Researcher: The target is the flagellar protein FliT.

Target sequence: MNGDEVIAIYESISRLTDEMLAAARAADWELLATLETQCGKHISNLRNCEESISLSDELRSRKVDIIKKILEDDRDIRNLTEPGLRKLSALIQSNQTEQKLLNTYGMGS

Starting binder: MDEEAFERVIRRFAAVLRSEHSPEYEPELRVLYIAYRFMARLYYLAREEGIPMDDWPEFREIERLVRELERLR

Backbone model:
């Protein structure tokens, strides 16, 4: 793998994060999950291969610009997670009550 | 938070979701998990280039909530 191939992977991740943001805005959660899995495969590939590859100053600058773009998309996606965070908090409140009930019943039916 | 701490929290969150998972909770919790997991993957990329991944207060809240759920199990 060479430097141009590394940049192409970053560009693929950026394209996928654009699609992830669009999926999140459209409430297409199955597509969001699929796209994130695809991003994860690309990031895993980078982690396995990138450390042995030296980038020119120009390519490194481009890599940094792409990463900044990806992080902007990530921030926009995260801003859409408020309902999930509220649900997790509610689960904790309910779970403290349910844990008490589970400890009573948790020995079986 | 360093990369190993991210990985531990992600594994704990996934374990909690598998044990507490039900269809009526899945969409909102799954979206939150996916966003959290993606942010943790990006943390690696940003750290490699020295790009600050500033302030995600929700990340600290997620970590706190996951720990609290684990304690209740």
């Amino acid at each position: 793998m060479n430097g141009d191939e590394v940049i192409a992977i970053y560009e693929s991740i950026s394209r996928l994060t654009d699609e992830m943001l669009a999926a999140a805005r459209a409430a297409d959660w199955e597509l969001l999950a699929t796209l994130e899995t695809q991003c994860g495969k690309h990031i895993s590939n980078l982690r396995n291969c990138e450390e042995s590859i030296s980038l020119s100053d120009e390519l490194r600058s481009r890599k940094v610009d792409i990463i900044k773009k990806i992080l902007e998309d990530d921030r926009d996606i995260r801003n859409l997670t408020e309902p999930g965070l509220r649900k997790l908090s509610a689960l904790i409140q309910s779970n403290q009550t349910e844990q008490k009930l589970l400890n009573t019943y948790g020995m079986g039916s | 938070m360093d990369e190993e701490a991210f990985e531990r929290v992600i594994r704990r969150f996934a374990a909690v979701l598998r044990s507490e998972h039900s269809p009526e909770y899945e969409p909102e919790l799954r979206v939150l998990y996916i966003a959290y997991r993606f942010m943790a993957r990006l943390y690696y990329l940003a750290r490699e280039e020295g790009i600050p991944m500033d302030d995600w207060p929700e990340f600290r809240e997620i970590e706190r909530l996951v720990r609290e759920l684990e304690r209740l199990r």

Modeller: All the structures and binding effects we discuss are computed predictions, not measurements.

Researcher: What does tryptophan in place of the binder's Leu32 do?

Modeller: That leucine, in helix 2, lies against the target's Thr81, Gly84 and Leu85. The modelled interaction gets weaker, so the starting binder remains the working design. Tryptophan also reaches target Leu88, but binder Leu65 loses that contact, suggesting the large ring crowds its neighbours.

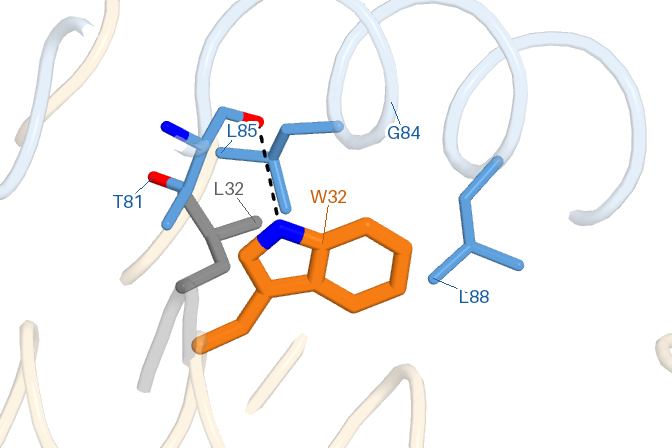
Tryptophan (orange) in place of Leu32 (gray), with target Thr81, Gly84, Leu85 and Leu88 (blue). In every panel, a dashed line is a polar contact in that particular model; the text goes by what most predictions agree on, which may be fewer bonds.

Researcher: What about tyrosine in place of Met53, alanine in place of Glu61 and leucine in place of Glu68?

Modeller: Met53, in a loop, touches target Leu71. In helix 3, Glu61 grazes target Leu85, while Glu68 meets target Ile92 and hydrogen-bonds to Gln96. The predicted effect is positive, and all three enter the working design. Those contacts persist, except the Gln96 bond. Shedding charges beside hydrophobic residues may help, though no replacement can be credited individually.

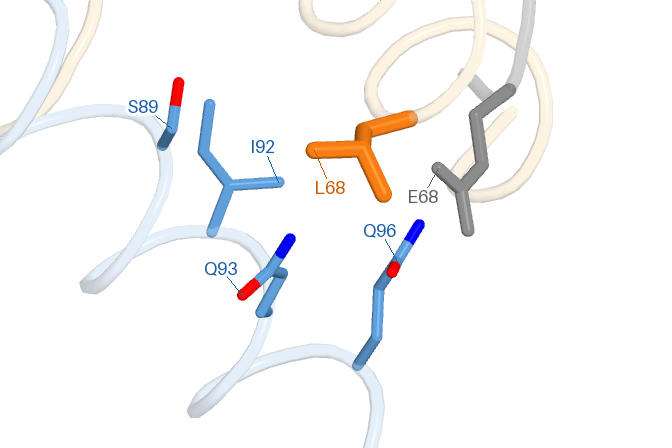
Leucine in place of Glu68, with the old binder overlaid on the new pose, near target Ile92 and Gln96.

Researcher: And alanine in place of Glu3, asparagine in place of Phe38 and glutamine in place of Glu49?

Modeller: Glu3, in helix 1, pairs with target Arg47. In helix 2, Phe38 touches target Thr17, Met20, Glu36, Cys39 and Asp74, and Glu49 pairs with target Arg60 and Lys63. The modelled interaction weakens. The salt bridges vanish and asparagine retains only Met20 and Glu36, so lost charge pairing or lost packing could be responsible.

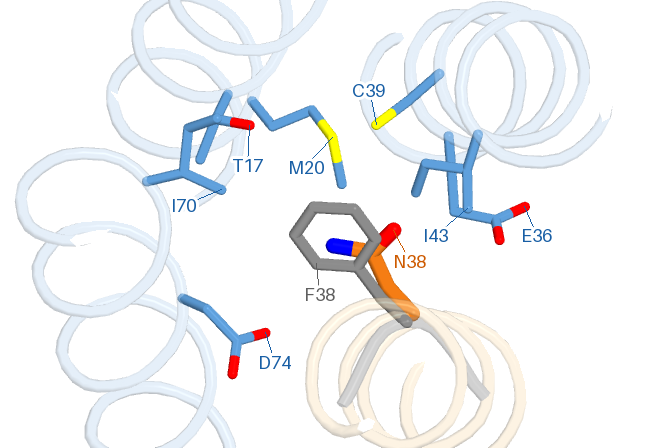
Asparagine in place of Phe38, with target Thr17, Met20, Glu36, Cys39 and Asp74.

Researcher: How about glutamine in place of Glu28, threonine in place of Ile34 and valine in place of Ala35?

Modeller: Along helix 2, Glu28 skims target Gly84 and Leu88, Ile34 rests on target Leu32, Ala33 and Glu36, and Ala35 just reaches target Asp74, Arg78 and Thr81. The modelled interaction gets stronger, making this the working design. Threonine keeps isoleucine's partners, glutamine settles against Gly84 and Leu88, and valine against Thr81. Together they probably fit more closely.

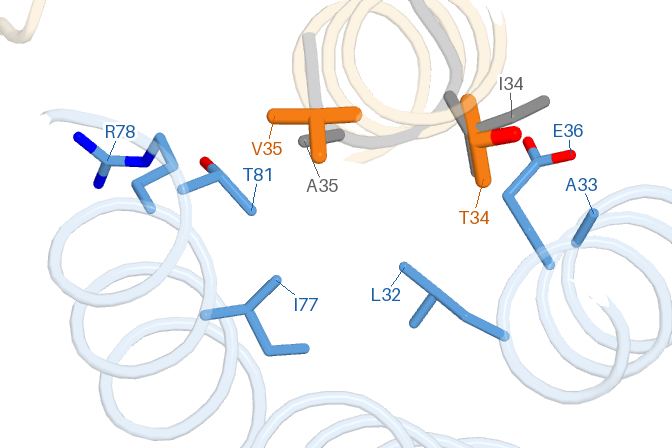
Threonine in place of Ile34 and valine in place of Ala35, with target Leu32, Ala33, Glu36 and Thr81.

Researcher: What happens with tyrosine in place of Leu69?

Modeller: This helix 3 leucine leans on target Ile92. The predicted effect is negative. Tyrosine finds no lasting contact, perhaps because its flat ring fits poorly where the branched leucine sits.

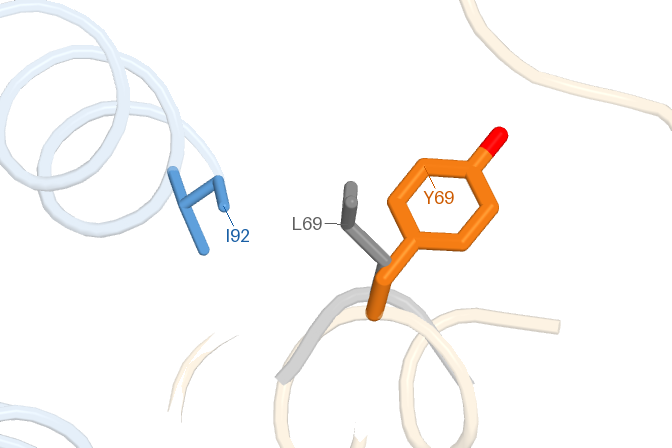
Tyrosine in place of Leu69, with target Ile92.

Researcher: And glutamate in place of Tyr25, glutamine in place of Leu45 and leucine in place of Ala61?

Modeller: In helix 2, Tyr25 covers target Leu88, Leu91 and Ile92, and Leu45 meets target Tyr10 and Ile43. Ala61 touches target Leu85. The modelled interaction gets much weaker. Glutamate loses Leu91 and Ile92, glutamine trades packing for a hydrogen bond to Tyr10, and leucine stays on Leu85. Lost hydrophobic contact is a likely cause.

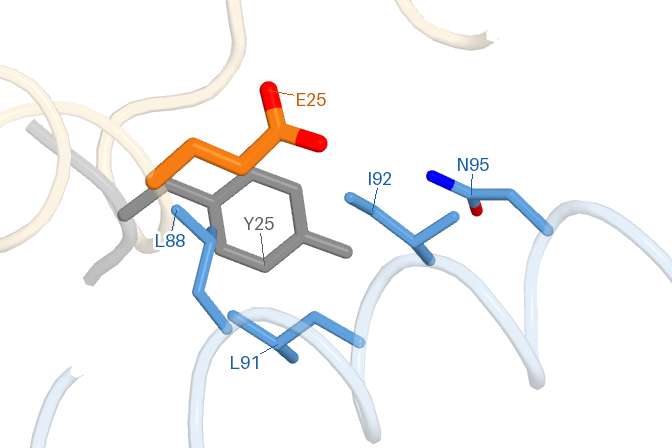
Glutamate in place of Tyr25, with target Leu88, Leu91, Ile92 and Asn95.

Researcher: What about glutamine in place of Arg41?

Modeller: From helix 2, Arg41 forms a salt bridge with target Glu36 and touches Gly40 and Ile43. The predicted effect is neutral, so arginine stays. Glutamine keeps only Ile43, which suggests this bridge contributes little.

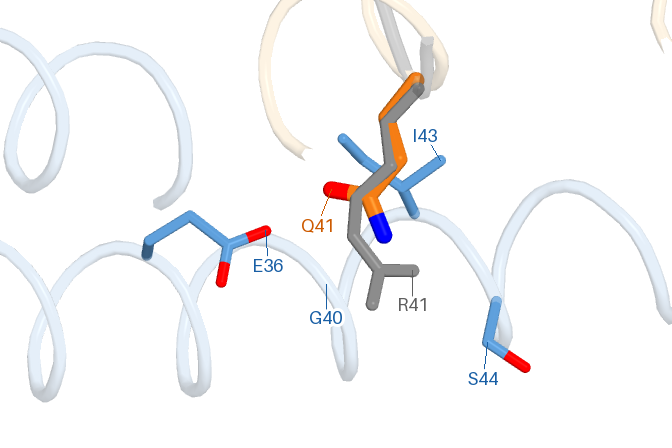
Glutamine in place of Arg41, with target Glu36, Gly40 and Ile43.

Researcher: And serine in place of Glu58?

Modeller: Glu58, in helix 3, only brushes target Arg78. The modelled interaction is about the same, and glutamate remains. Serine hydrogen-bonds to Arg78, a gain possibly offset by lost packing at binder Val35 and Arg37.

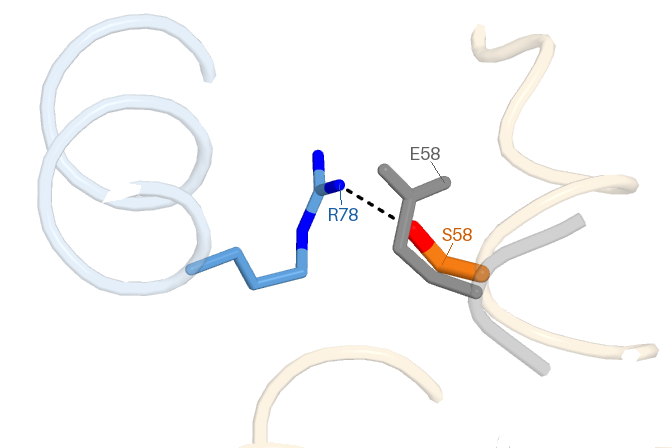
Serine in place of Glu58, with target Arg78.

Researcher: How do aspartate in place of Ala46, glycine in place of Asp55 and leucine in place of Ala61 fare?

Modeller: Ala46, in helix 2, grazes target Leu71. In helix 3, Asp55 has no stable partner and Ala61 meets target Leu85. This variant's predicted effect is negative. Aspartate presses against Leu71, glycine skims target Arg78, and leucine adds target Arg86. A charge against a hydrophobic side chain may be costly, and glycine can loosen a helix.

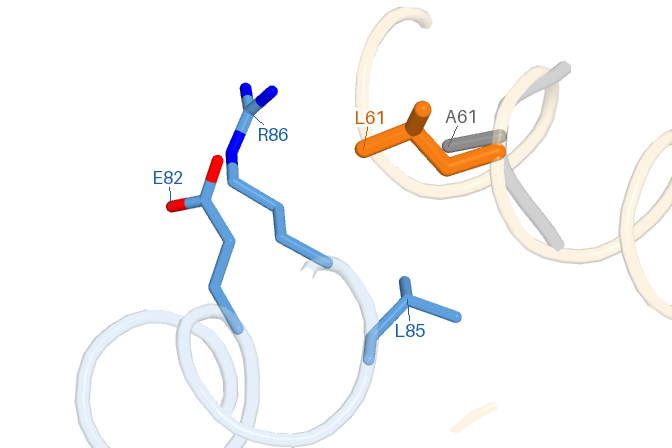
Leucine in place of Ala61, with target Glu82, Leu85 and Arg86.

Researcher: What does alanine in place of Leu69 do?

Modeller: Leucine's partner is still target Ile92. The modelled interaction gets weaker. Alanine hardly reaches Ile92, and binder Gln28 and Val35 lose their packing. Taken with the tyrosine variant, this suggests leucine's size and shape suit the position.

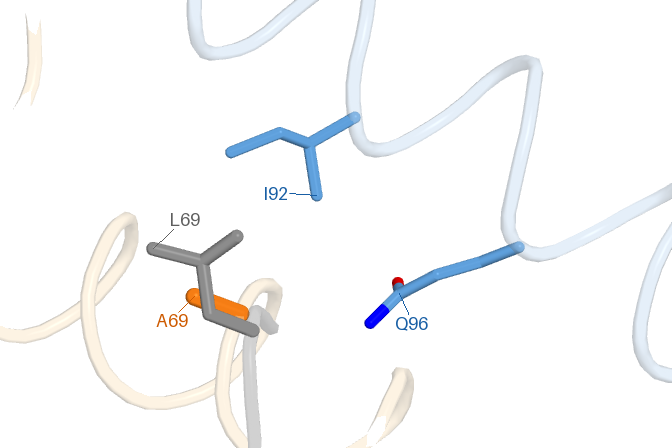
Alanine in place of Leu69, with target Ile92 and Gln96.

Researcher: And valine in place of Asp55?

Modeller: The aspartate makes no persistent target contact. The predicted effect is positive, so valine joins the working design. It only grazes target Arg78, while binder Glu58 now lies against that arginine. These small shifts don't clearly explain the gain.

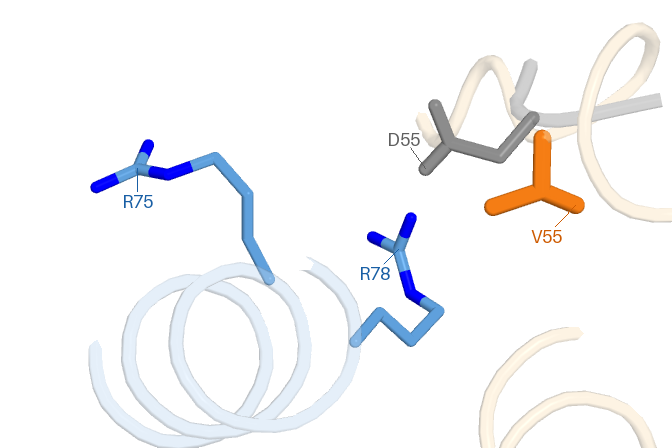
Valine in place of Asp55, with target Arg75 and Arg78.

Researcher: What about tryptophan in place of Tyr44, lysine in place of Arg71 and glycine in place of Leu72?

Modeller: Tyr44, in helix 2, rests on target Arg47. In helix 3, Arg71 and Leu72 touch target Gln96, with Leu72 also on Ile92. The modelled interaction hardly changes, and the variant is set aside. Tryptophan adds target Ile43 and Leu46, perhaps balancing the contacts largely lost at the other two positions.

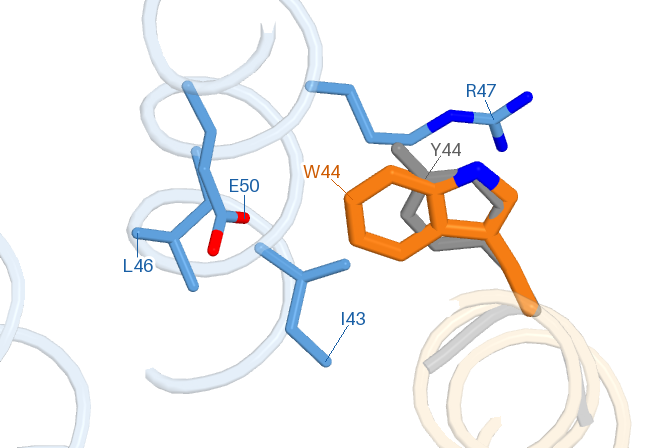
Tryptophan in place of Tyr44, with target Ile43, Leu46 and Arg47.

Researcher: And arginine in place of Glu3, valine in place of Met39 and methionine in place of Ile62?

Modeller: Glu3 pairs with target Arg47, Met39 in helix 2 lies along target Arg78, and Ile62 in helix 3 skims target Leu85. The predicted effect is neutral, so none is kept. Valine retains Arg78, methionine has no regular partner, and arginine puts a like charge near Arg47. The Glu3 bridge appears dispensable.

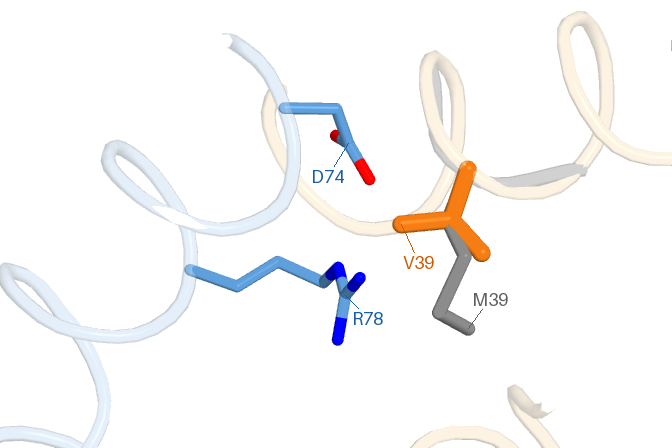
Valine in place of Met39, with target Asp74 and Arg78.

Researcher: What happens with threonine in place of Met39?

Modeller: Methionine touches only target Arg78. The modelled interaction gets stronger, and threonine is carried forward. It keeps that contact and hydrogen-bonds to target Asp74 and Arg78. Its hydroxyl, which the similarly sized valine lacks, probably suits this charged patch.

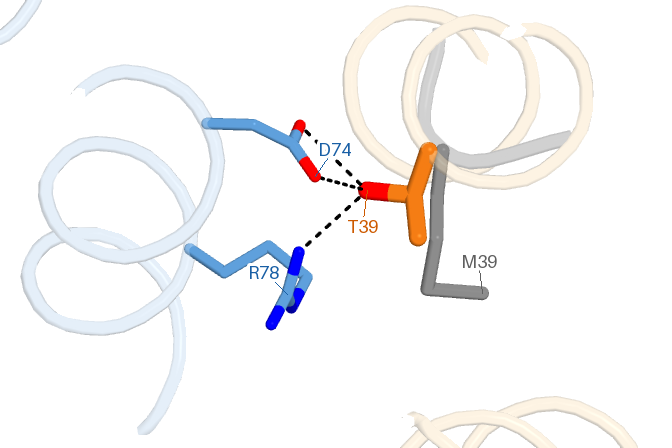
Threonine in place of Met39, with target Asp74 and Arg78.

Researcher: And arginine in place of Glu48?

Modeller: Glu48, in helix 2, has no consistent target partner. The predicted effect is neutral, leaving the working design unchanged. Arginine hydrogen-bonds to target Tyr10 and pairs with Glu50, but these bonds may only repay the cost of displacing water.

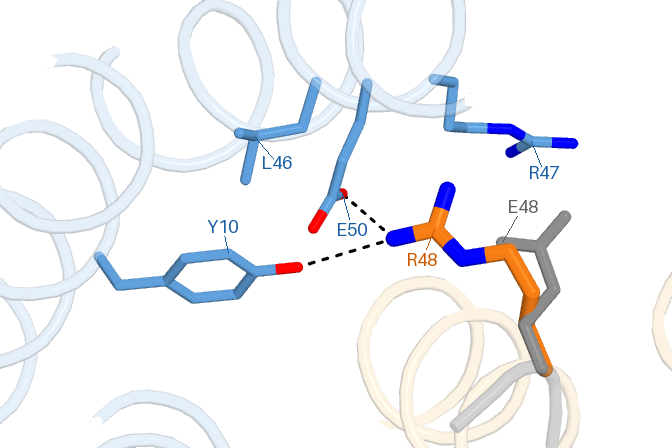
Arginine in place of Glu48, with target Tyr10 and Glu50.

Researcher: How about proline in place of Glu20, phenylalanine in place of Leu32 and leucine in place of Phe38?

Modeller: Glu20, in a loop, has no firm contact. Binder Leu32 meets target Leu85, and Phe38 touches target Thr17, Met20, Glu36 and Cys39. The modelled interaction stays about level, so nothing is adopted. Proline remains unengaged, phenylalanine adds target Thr81, Gly84 and Leu88, and leucine keeps only Met20. Gain and loss may cancel.

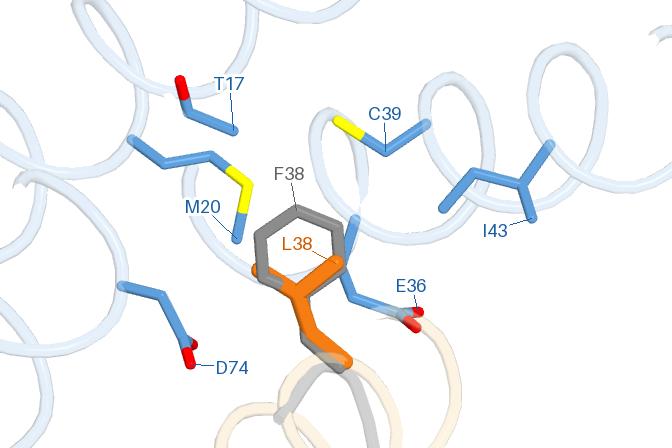
Leucine in place of Phe38, with target Thr17, Met20, Glu36 and Cys39.

Researcher: What about alanine in place of Leu42, glutamate in place of Trp56 and serine in place of Glu58?

Modeller: Leu42, in helix 2, contacts target Ile70, Leu71 and Asp74. In helix 3, Trp56 has no lasting partner and Glu58 now pairs with target Arg78. The predicted effect is positive, and all three are kept. Alanine retains only Asp74, glutamate stays unengaged, and serine hydrogen-bonds to target Arg78 and Glu82. Binder Tyr36 also bonds to Glu82. This polar network may explain the gain, though serine alone is neutral in the earlier variant.

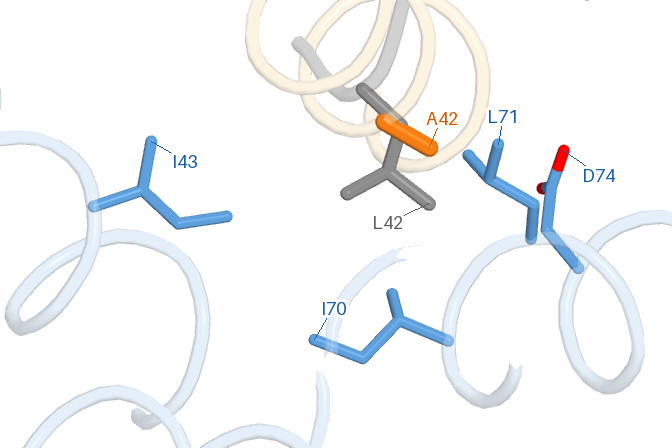
Alanine in place of Leu42, with target Ile70, Leu71 and Asp74.

Researcher: And phenylalanine in place of Leu45, tryptophan in place of Ala61 and asparagine in place of Leu68?

Modeller: Leu45 touches target Tyr10 and Ile43, Ala61 meets target Leu85, and Leu68 lies on target Ser89 and Gln93. Here the modelled interaction weakens. Phenylalanine adds target Leu46 and Ile67, tryptophan adds target Arg86, and asparagine shifts its packing to target Gln96. The rings may crowd the interface, or leucine's packing may be missed.

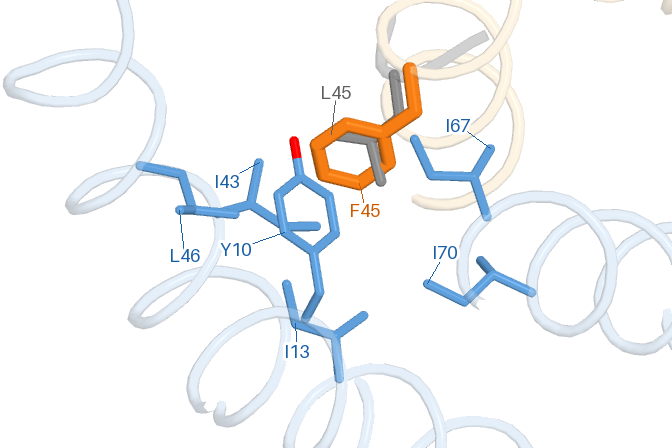
Phenylalanine in place of Leu45, with target Tyr10, Ile43, Leu46 and Ile67.

Researcher: Which design comes out best overall?

Modeller: The working design with Ala42, Glu56 and Ser58, which also carries Gln28, Thr34, Val35, Thr39, Tyr53, Val55, Ala61 and Leu68. Its modelled interaction is far stronger than the starting binder's, and its interface is confidently predicted.

Final binder: MDEEAFERVIRRFAAVLRSEHSPEYEPQLRVLYTVYRFTARAYYLAREEGIPYDVEPSFRAIERLVRLLERLR

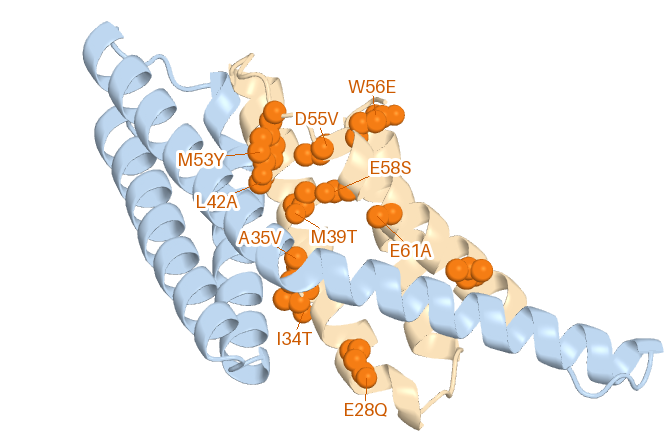
The final complex, with the target pale blue, the binder pale orange and side chains that differ from the start as orange spheres.

Researcher: So what does FliT want from a binder?

Modeller: The predictions favor an interface carried by binder helix 2, with hydrophobic side chains spaced along it: Tyr25 on target Leu88 and Ile92, Val35 on target Thr81, Phe38 around target Met20, and Leu45 on target Tyr10 and Ile43. Opposite the target's charged Asp74, Arg78 and Glu82 they favor hydroxyl groups, most clearly binder Thr39, joined by Tyr36, Tyr53 and Ser58. In helix 3 they favor Val55, a small Ala61, and leucines at 68 and 69, although Leu69 has no steady contact in the final model.

They argue against tryptophan at binder position 32 and tyrosine or alanine at 69. Less certainly, since the evidence comes from combined replacements, they disfavor glutamate at 25, polar residues at 38, 45 and 46, bulk at 61, and losing Glu49's bridges to target Arg60 and Lys63. Extra contacts or salt bridges alone do not reliably strengthen the modelled interaction.